# Substitutions in a minibinder against ThiS

A phenylalanine presented on a loop was the landmark of this binding site on ThiS, a thiamine biosynthesis protein from Xanthomonadales. Beside it lay strands with nonpolar side chains and further loops, all faced by a helical minibinder of 94 residues.

Target sequence: MKIEVSLFGAFRDFEPDALVALEIPAASRVSDLRRALSAHGSAHWVGFKQGLMERSAFASATCILRDHEPLPEGERIVVLPPVGGG

Starting binder: FHGLARLLDEFERAKSRREKRRILKRIARVLAENAGPEEGKFLRMVKEAKSLDDVVEVVFHILIYLDRQEPEEIRSDPRIKQLASILVGVAASQ

Backbone model:
């Protein structure tokens, strides 16, 4: 399945369009997206740390998403870094 | 969440980014007032947000917090679903 992720906060500066497209297996869960996006960041984003991804949240137009939940197909996903990451 | 439905309707009718930002700040305050011990932190974040995109981020953070505290209430509320759709729509229109 193809997932488009809008990048917020600290993620925003990693991509010129603040957007990443990923291909992940069908029927994947939010935890699978977290892992795939973290792998993408490790490969392409200067200064990216896995701890940032581990503390980040995901949302869609339907709800706030939790790691065990299936990914909504055909919906834009948002990733937000933690508040007060200082 | 008193008045949330009316504020969502006002946001969707707003014609300018400045007015949309102002209405979204009001929405953020309604949510923050339900955040218990974190209310002051969230209200400060709302005050300091300058762009529409900044306010969108603040609202998302408040929703994430509330979802962790009372997930059944948050996930069943059609007004929250409408809000999430609005926030994603703003993010996608960049």
């Amino acid at each position: 399945m193809k997932i488009e992720v809008s990048l917020f906060g600290a993620f925003r500066d990693f991509e010129p369009d603040a957007l990443v497209a990923l291909e992940i297996p069908a029927a994947s869960r939010v935890s699978d997206l977290r892992r795939a996006l973290s792998a993408h960041g490790s490969a392409h984003w200067v200064g990216f740390k896995q701890g940032l991804m581990e503390r980040s949240a995901f949302a869609s137009a339907t709800c706030i998403l939790r790691d065990h939940e299936p990914l909504p197909e055909g919906e834009r996903i948002v990733v937000l870094p933690p508040v007060g990451g200082g | 969440f008193h008045g949330l439905a009316r504020l969502l309707d006002e946001f969707e009718r707003a014609k300018s980014r400045r007015e949309k930002r102002r209405i979204l700040k009001r929405i953020a305050r309604v949510l923050a007032e339900n955040a218990g011990p974190e209310e002051g932190k969230f209200l400060r974040m709302v005050k300091e947000a300058k762009s529409l995109d900044d306010v969108v981020e603040v609202v998302f953070h408040i929703l994430i917090y509330l979802d962790r505290q009372e997930p059944e209430e948050i996930r069943s509320d059609p007004r929250i679903k409408q809000l999430a759709s609005i926030l994603v729509g703003v993010a996608a229109s960049q």

Nothing was measured in a lab: the structures were predicted, and each effect was judged from the model's assessment of the interface.

At the start, that phenylalanine, target Phe8, met Val56, Glu57 and Phe60 from binder helix 4 and Ala91 from helix 6. Helix 4 also crossed the target's strands, while helices 5 and 6 met the target loop running from Ser60 toward Glu69. Each variant was made from the best design so far, called the baseline, and compared with it. Only substitutions that ranked better were carried forward.

## 1. K41E

Lys41, in binder helix 3, only grazed target Val83. Reversing its charge left predicted binding unchanged. Glu41 made no lasting contact with the target, which suggested that the lysine had contributed little.

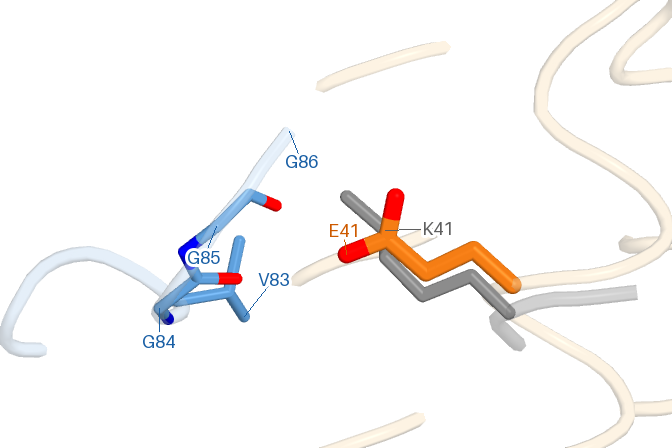
K41E near target Val83 and Gly84 to Gly86, with the old side chain in gray, the new one in orange and target residues in blue. Throughout, dashed lines are the polar contacts of just the one model drawn; a bond that most other predictions lack is treated as absent in the text.

## 2. S85M

Methionine replaced Ser85 of binder helix 6, which brushed target Ala61. The variant ranked level with the baseline. Met85 rested more fully against Ala61, but covering so small a side chain apparently added little.

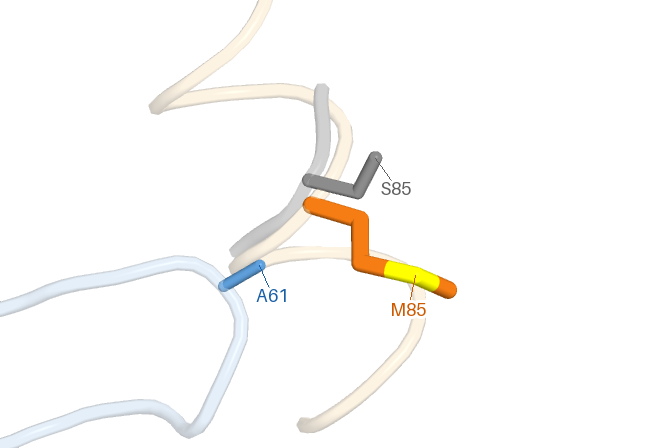
S85M beside target Ala61.

## 3. V30A

Val30, in binder helix 2, had no consistent target partner. Trimming it to alanine was predicted neither to boost nor to diminish binding. Ala30 also stayed off the interface, and a contact lost elsewhere, between binder Ile64 and target Ile64, carried no evident cost.

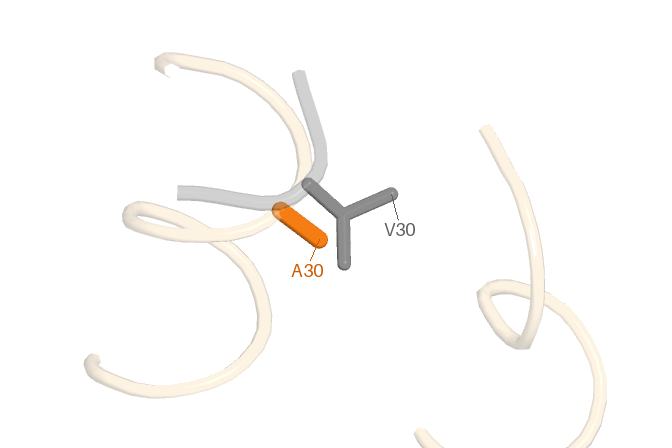
V30A, with no target residue near enough to show.

## 4. K81W

Lys81 of binder helix 6, in light contact with target Ala61 and Thr62, became tryptophan. Predicted binding was reduced. The model could not settle on a reliable pose, so no contacts explained the loss. The bulky, rigid ring may have been hard to fit beside this loop.

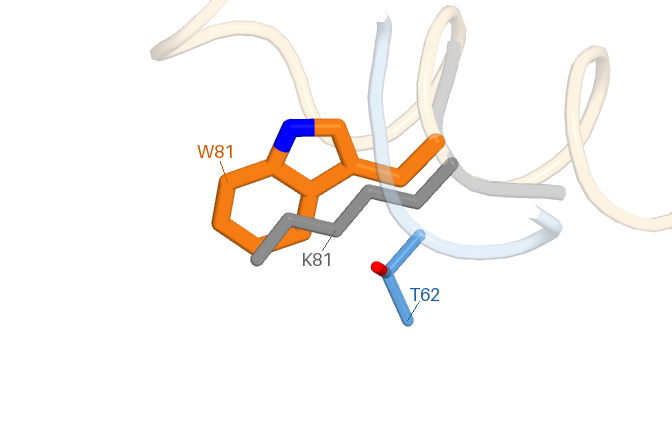
K81W beside target Thr62.

## 5. K81Q

The same binder lysine, at the edge of target Ala61 and Thr62, was next changed to glutamine. Predicted binding held steady. Gln81 kept both glancing contacts, suggesting that the position could do without its charge and that tryptophan's problem lay in its size or shape.

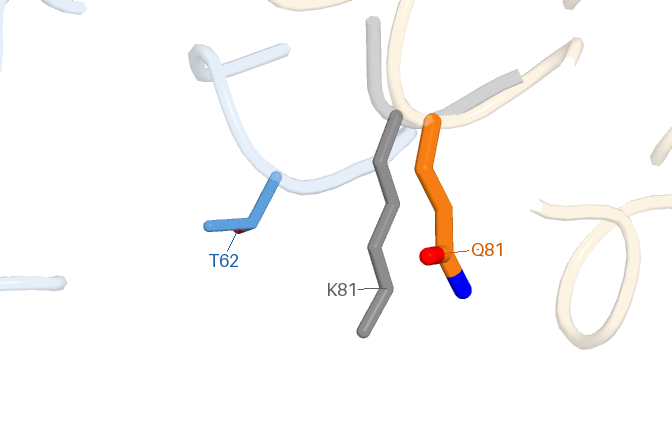
K81Q beside target Thr62.

## 6. Q94H

Gln94, in the loop ending the binder, skimmed target Arg12 and Ala18. With histidine there, the design ranked neither better nor worse. His94 had no persistent target contact, so those faint interactions were probably dispensable.

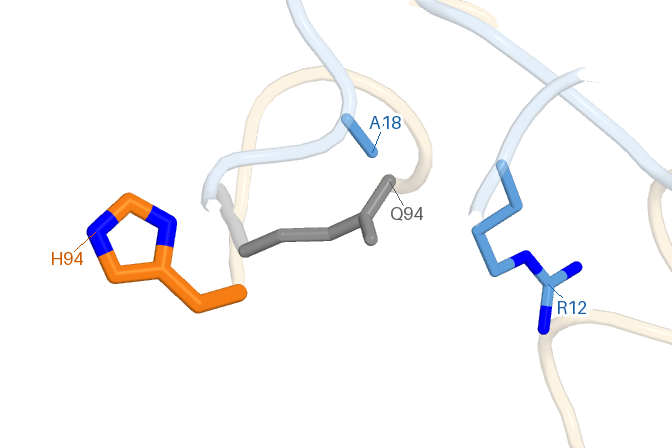
Q94H with target Arg12 and Ala18.

## 7. P71D

Aspartate took the place of Pro71 in binder helix 5, just within reach of target Arg66. Predicted binding was unchanged. Although aspartate can pair with arginine, Asp71 found no stable partner on the target. Binder Asp67 also lost its backbone hydrogen bond to Arg66, without apparent penalty.

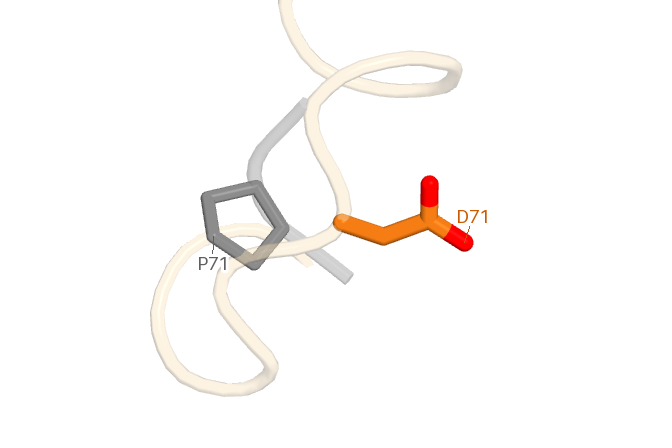
P71D, with the old binder overlaid on the new pose and no target residue near enough to show.

## 8. R75M

Arg75, in binder helix 5, formed a hydrogen bond to the backbone of target Ile64 and a salt bridge with target Glu69, but also lay near the positive charge of target Arg66. The methionine variant ranked alongside the baseline. Met75 leaned on target Cys63 instead, and binder Asp67 again lost its backbone hydrogen bond to Arg66. New packing and relief from repulsion may have offset the lost polar interactions.

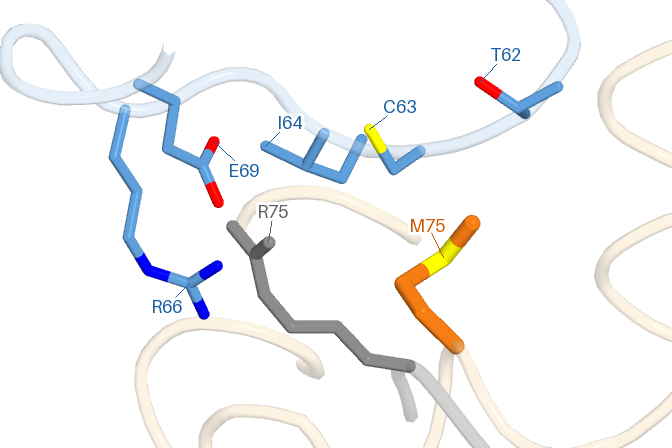
R75M among target Cys63, Ile64, Arg66 and Glu69.

## 9. A84H

Ala84 of binder helix 6, which rested against target Ala61, became histidine. Predicted binding was greatly improved, and this variant became the baseline.

His84 lay along target Ala61, Thr62, Cys63 and Ile64 and formed hydrogen bonds to the backbone of target Ser60 and Cys63, while binder Val88 gave up its contact with Ser60. Loops often leave backbone groups available for hydrogen bonding. Histidine probably suited this one because its flat ring could fill space beyond alanine's reach while its nitrogens engaged those groups.

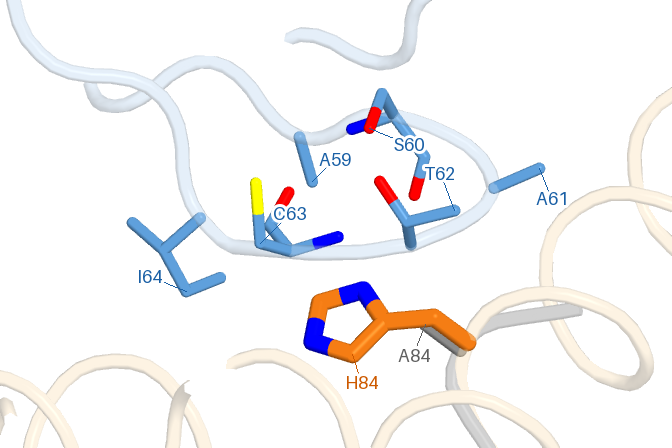
A84H beside the target stretch from Ala59 to Ile64.

## 10. E57M

Glu57, in binder helix 4, lay against target Phe8 and formed a hydrogen bond to the backbone of target Gly9. Methionine here was predicted to diminish binding. Met57 touched target Phe8, Gly9 and Pro81 but lacked the hydrogen bond. Nearby, binder His61 exchanged its packing against target Leu80 for a hydrogen bond to the Pro81 backbone. The new contacts seemingly could not make up for the bond to Gly9.

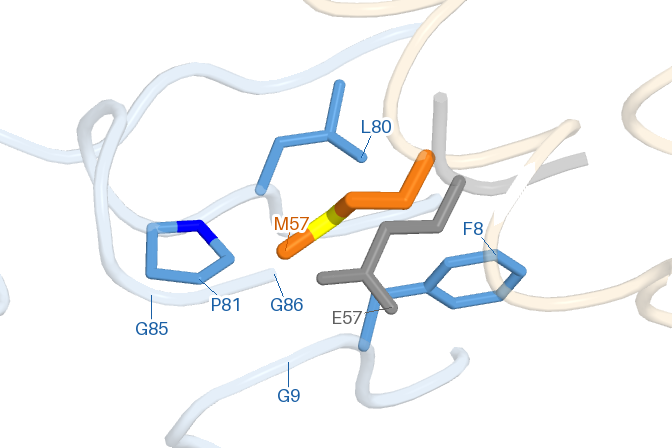
E57M with target Phe8, Gly9, Leu80 and Pro81.

## 11. M45R

Arginine replaced Met45, which sat in binder helix 3 against target Val83. The ranking hardly moved. Arg45 still met Val83, presumably through the nonpolar stem of its side chain. Binder His61 again traded target Leu80 for the backbone of target Pro81, a hint that this shift alone had not caused the loss with E57M.

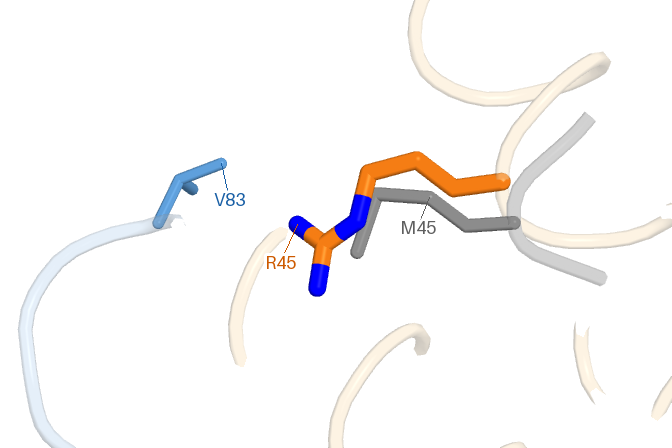
M45R beside target Val83.

## 12. A91Y

Ala91 of binder helix 6, in contact with target Phe8, was changed to tyrosine. The variant ranked much worse. Tyr91 touched target Ser6 as well as Phe8, so a lack of contacts was not the explanation. More likely, the ring crowded a place where the helix approached the target closely.

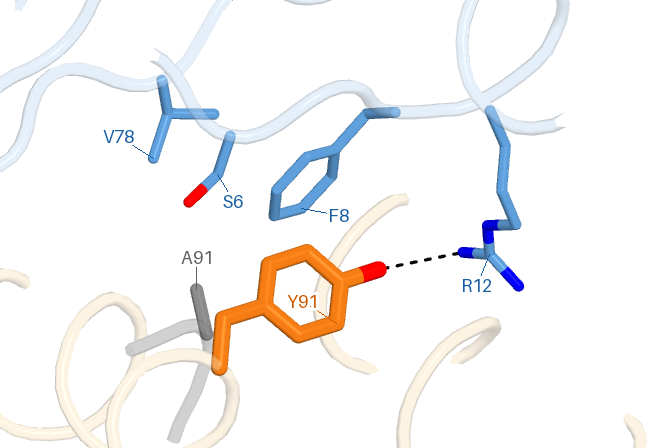
A91Y with target Ser6, Phe8, Arg12 and Val78.

## 13. E38M

Glu38, in binder helix 3, made no regular contact with the target. Exchanging it for methionine had no appreciable effect on predicted binding. Met38 remained unengaged too, which probably explained why the loss of charge did not register.

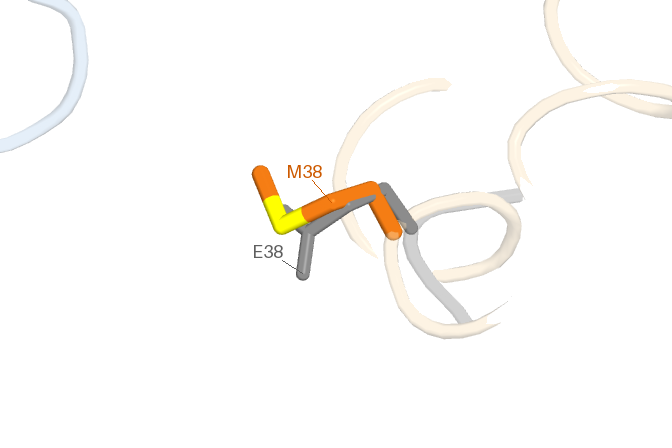
E38M, with no target residue within drawing distance.

## 14. M45F

Binder Met45, the neighbor of target Val83, was now replaced by phenylalanine. Predicted binding stayed where it was. Phe45 preserved the contact, as arginine had, suggesting that this spot accepted several kinds of side chain offering some nonpolar surface.

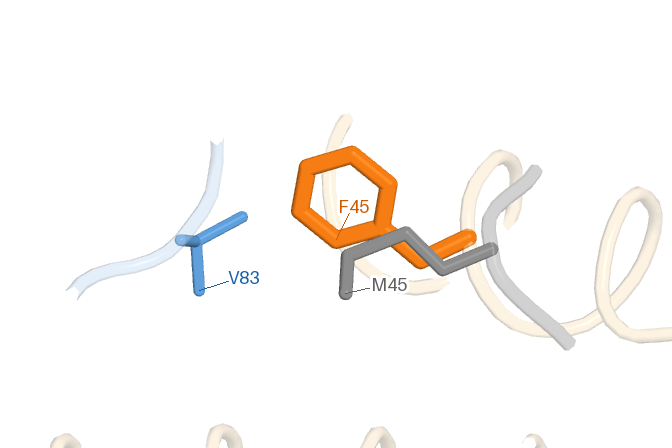
M45F beside target Val83.

## 15. A91M

Methionine was placed at binder position 91, where alanine met target Phe8. The substitution was predicted to diminish binding sharply. Met91 reached target Ser6, Phe8 and Val78, and binder Phe60 gained packing against Phe8 relative to the baseline. Since a flexible chain fared poorly just as a rigid ring had, size was the likely difficulty.

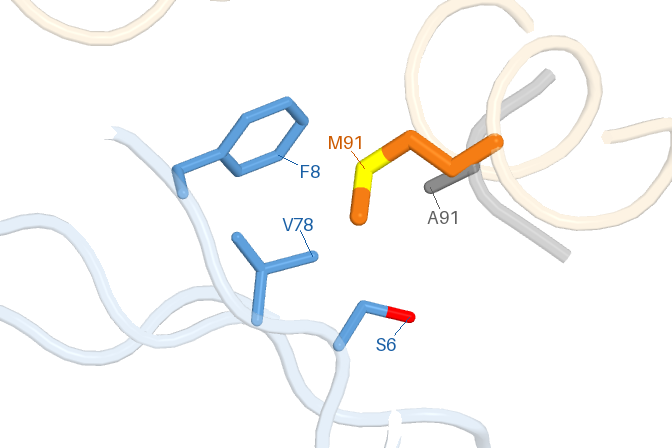
A91M with target Ser6, Phe8 and Val78.

## 16. D53I

Asp53, in binder helix 4, formed a salt bridge with target Arg12. The isoleucine variant ranked better and became the baseline, now carrying A84H+D53I.

Ile53 gave up the salt bridge and settled against target Phe8, while binder Arg75 lost its hydrogen bond to the backbone of target Ile64. Salt bridges near solvent often yield little because water competes for both charges. Covering more of the aromatic ring with a branched, nonpolar side chain was plausibly worth more.

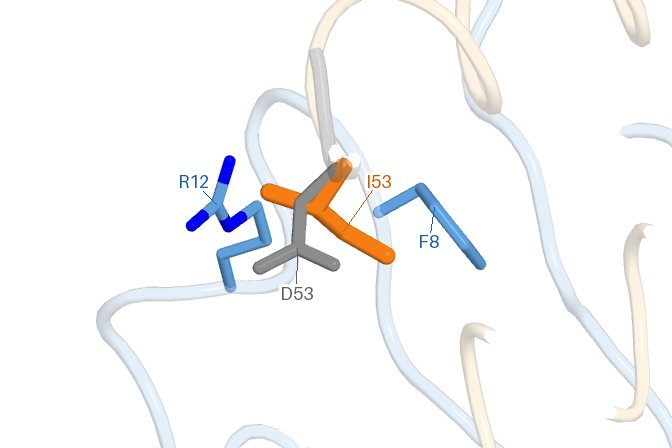
D53I with target Phe8 and Arg12.

## 17. A91H

Binder Ala91, still against target Phe8, became histidine. A large reduction in predicted binding followed. His91 touched target Ser6, Phe8 and Ala18, with hydrogen bonds to Ser6 and to the backbone of target Leu7 and Ala18. Binder Arg75 regained its bond to the backbone of target Ile64 and lost contact with target Cys63. The added bonds did not account for the outcome. As with tyrosine and methionine, accommodating the extra bulk may have strained the overall fit.

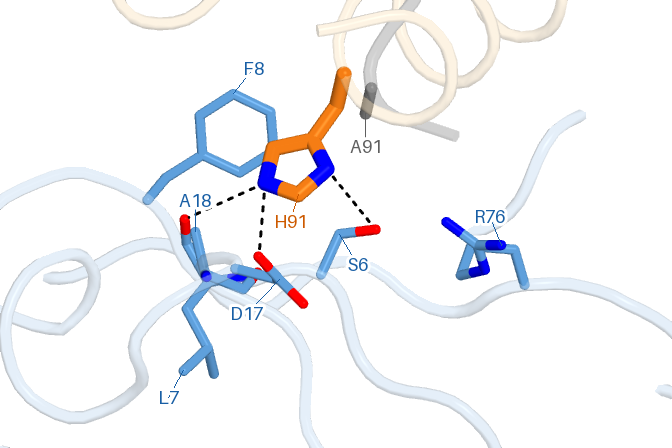
A91H among target Ser6, Leu7, Phe8 and Ala18.

## 18. E57S

Serine replaced binder Glu57, which touched target Phe8 and bonded to the backbone of target Gly9. This design ranked worse than the baseline. Ser57 kept the Phe8 contact but lost the bond to Gly9, although binder Arg75 recovered its bond to the backbone of target Ile64. Serine was probably too short and methionine too nonpolar, so both variants pointed to the value of that Gly9 hydrogen bond.

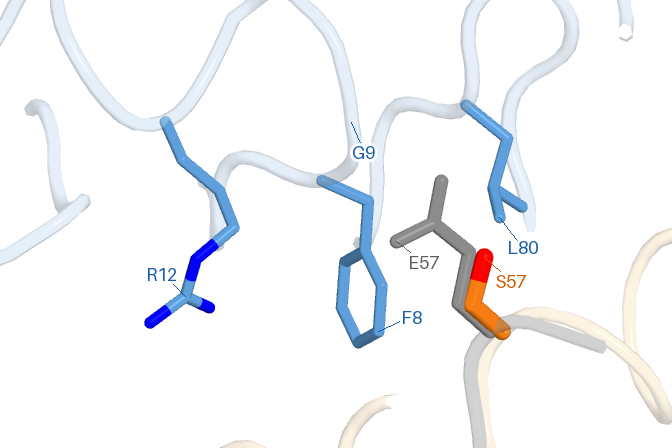
E57S with target Phe8, Gly9, Arg12 and Leu80.

## 19. S85R

In this baseline, binder Ser85 shared a hydrogen bond with target Ala61, main chain to main chain. Arginine at this position left predicted binding unchanged. The bond persisted, and binder Ala92 picked up a contact with target Arg76. An interaction made through the backbone would be expected to tolerate different side chains, in keeping with the earlier result for methionine.

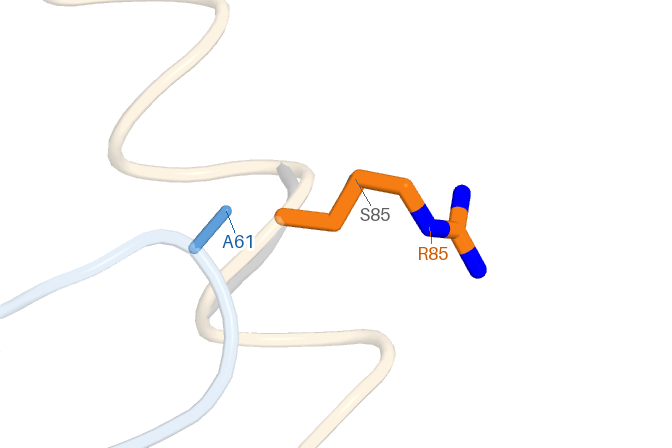
S85R beside target Ala61.

## The final design

The best design overall was variant 16, A84H+D53I. It ranked much better than the starting binder, and its interface was predicted with confidence.

Final binder: FHGLARLLDEFERAKSRREKRRILKRIARVLAENAGPEEGKFLRMVKEAKSLIDVVEVVFHILIYLDRQEPEEIRSDPRIKQLHSILVGVAASQ

In the final model, binder His84 retained its packing along the target loop and its hydrogen bond to the backbone of target Ser60, though the bond to Cys63 was no longer seen. Target Arg12 formed a salt bridge with binder Asp54, which may have softened the loss of Asp53.

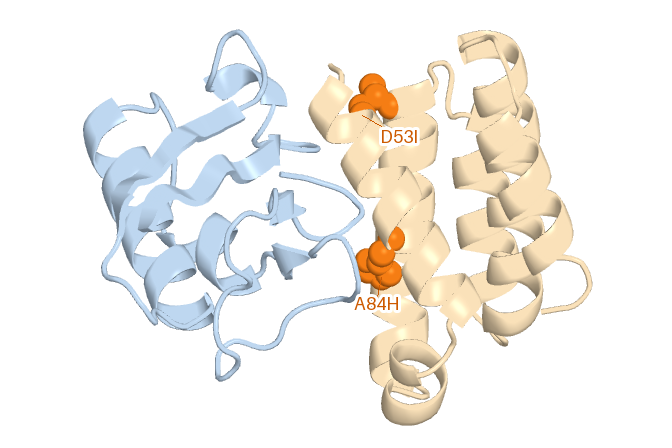
The final complex, with the target in pale blue, the binder in pale orange and the side chains introduced by A84H+D53I as orange spheres.

## What this target wanted from a binder

The predictions favored nonpolar cover around target Phe8, with each side chain sized to its space. Binder position 53 did better with isoleucine than aspartate, whereas position 91 strongly preferred alanine to every larger residue tried. They also favored side chains that could reach the backbone of target loops: Glu57 for target Gly9, and above all His84, which combined packing and hydrogen bonding between target Ser60 and Ile64.

Binder Val56, Phe60, His61 and Ile64 supplied further packing across target Phe8, the strands and Val83. Binder Val88 met target Ala61 and Arg76, and binder Asp67 paired with target Arg66. These positions were never varied, so their importance was inferred from contacts alone. Binder positions 30, 38, 41, 45, 71, 75, 85 and 94 tolerated the substitutions tried without gaining from them.

The predictions argued against bulk at binder position 91, tryptophan at 81, and replacements at 57 that abandoned the hydrogen bond to target Gly9. Extra contacts alone were a poor guide: histidine added packing and hydrogen bonds at both 84 and 91, yet greatly improved predicted binding at the first and greatly reduced it at the second.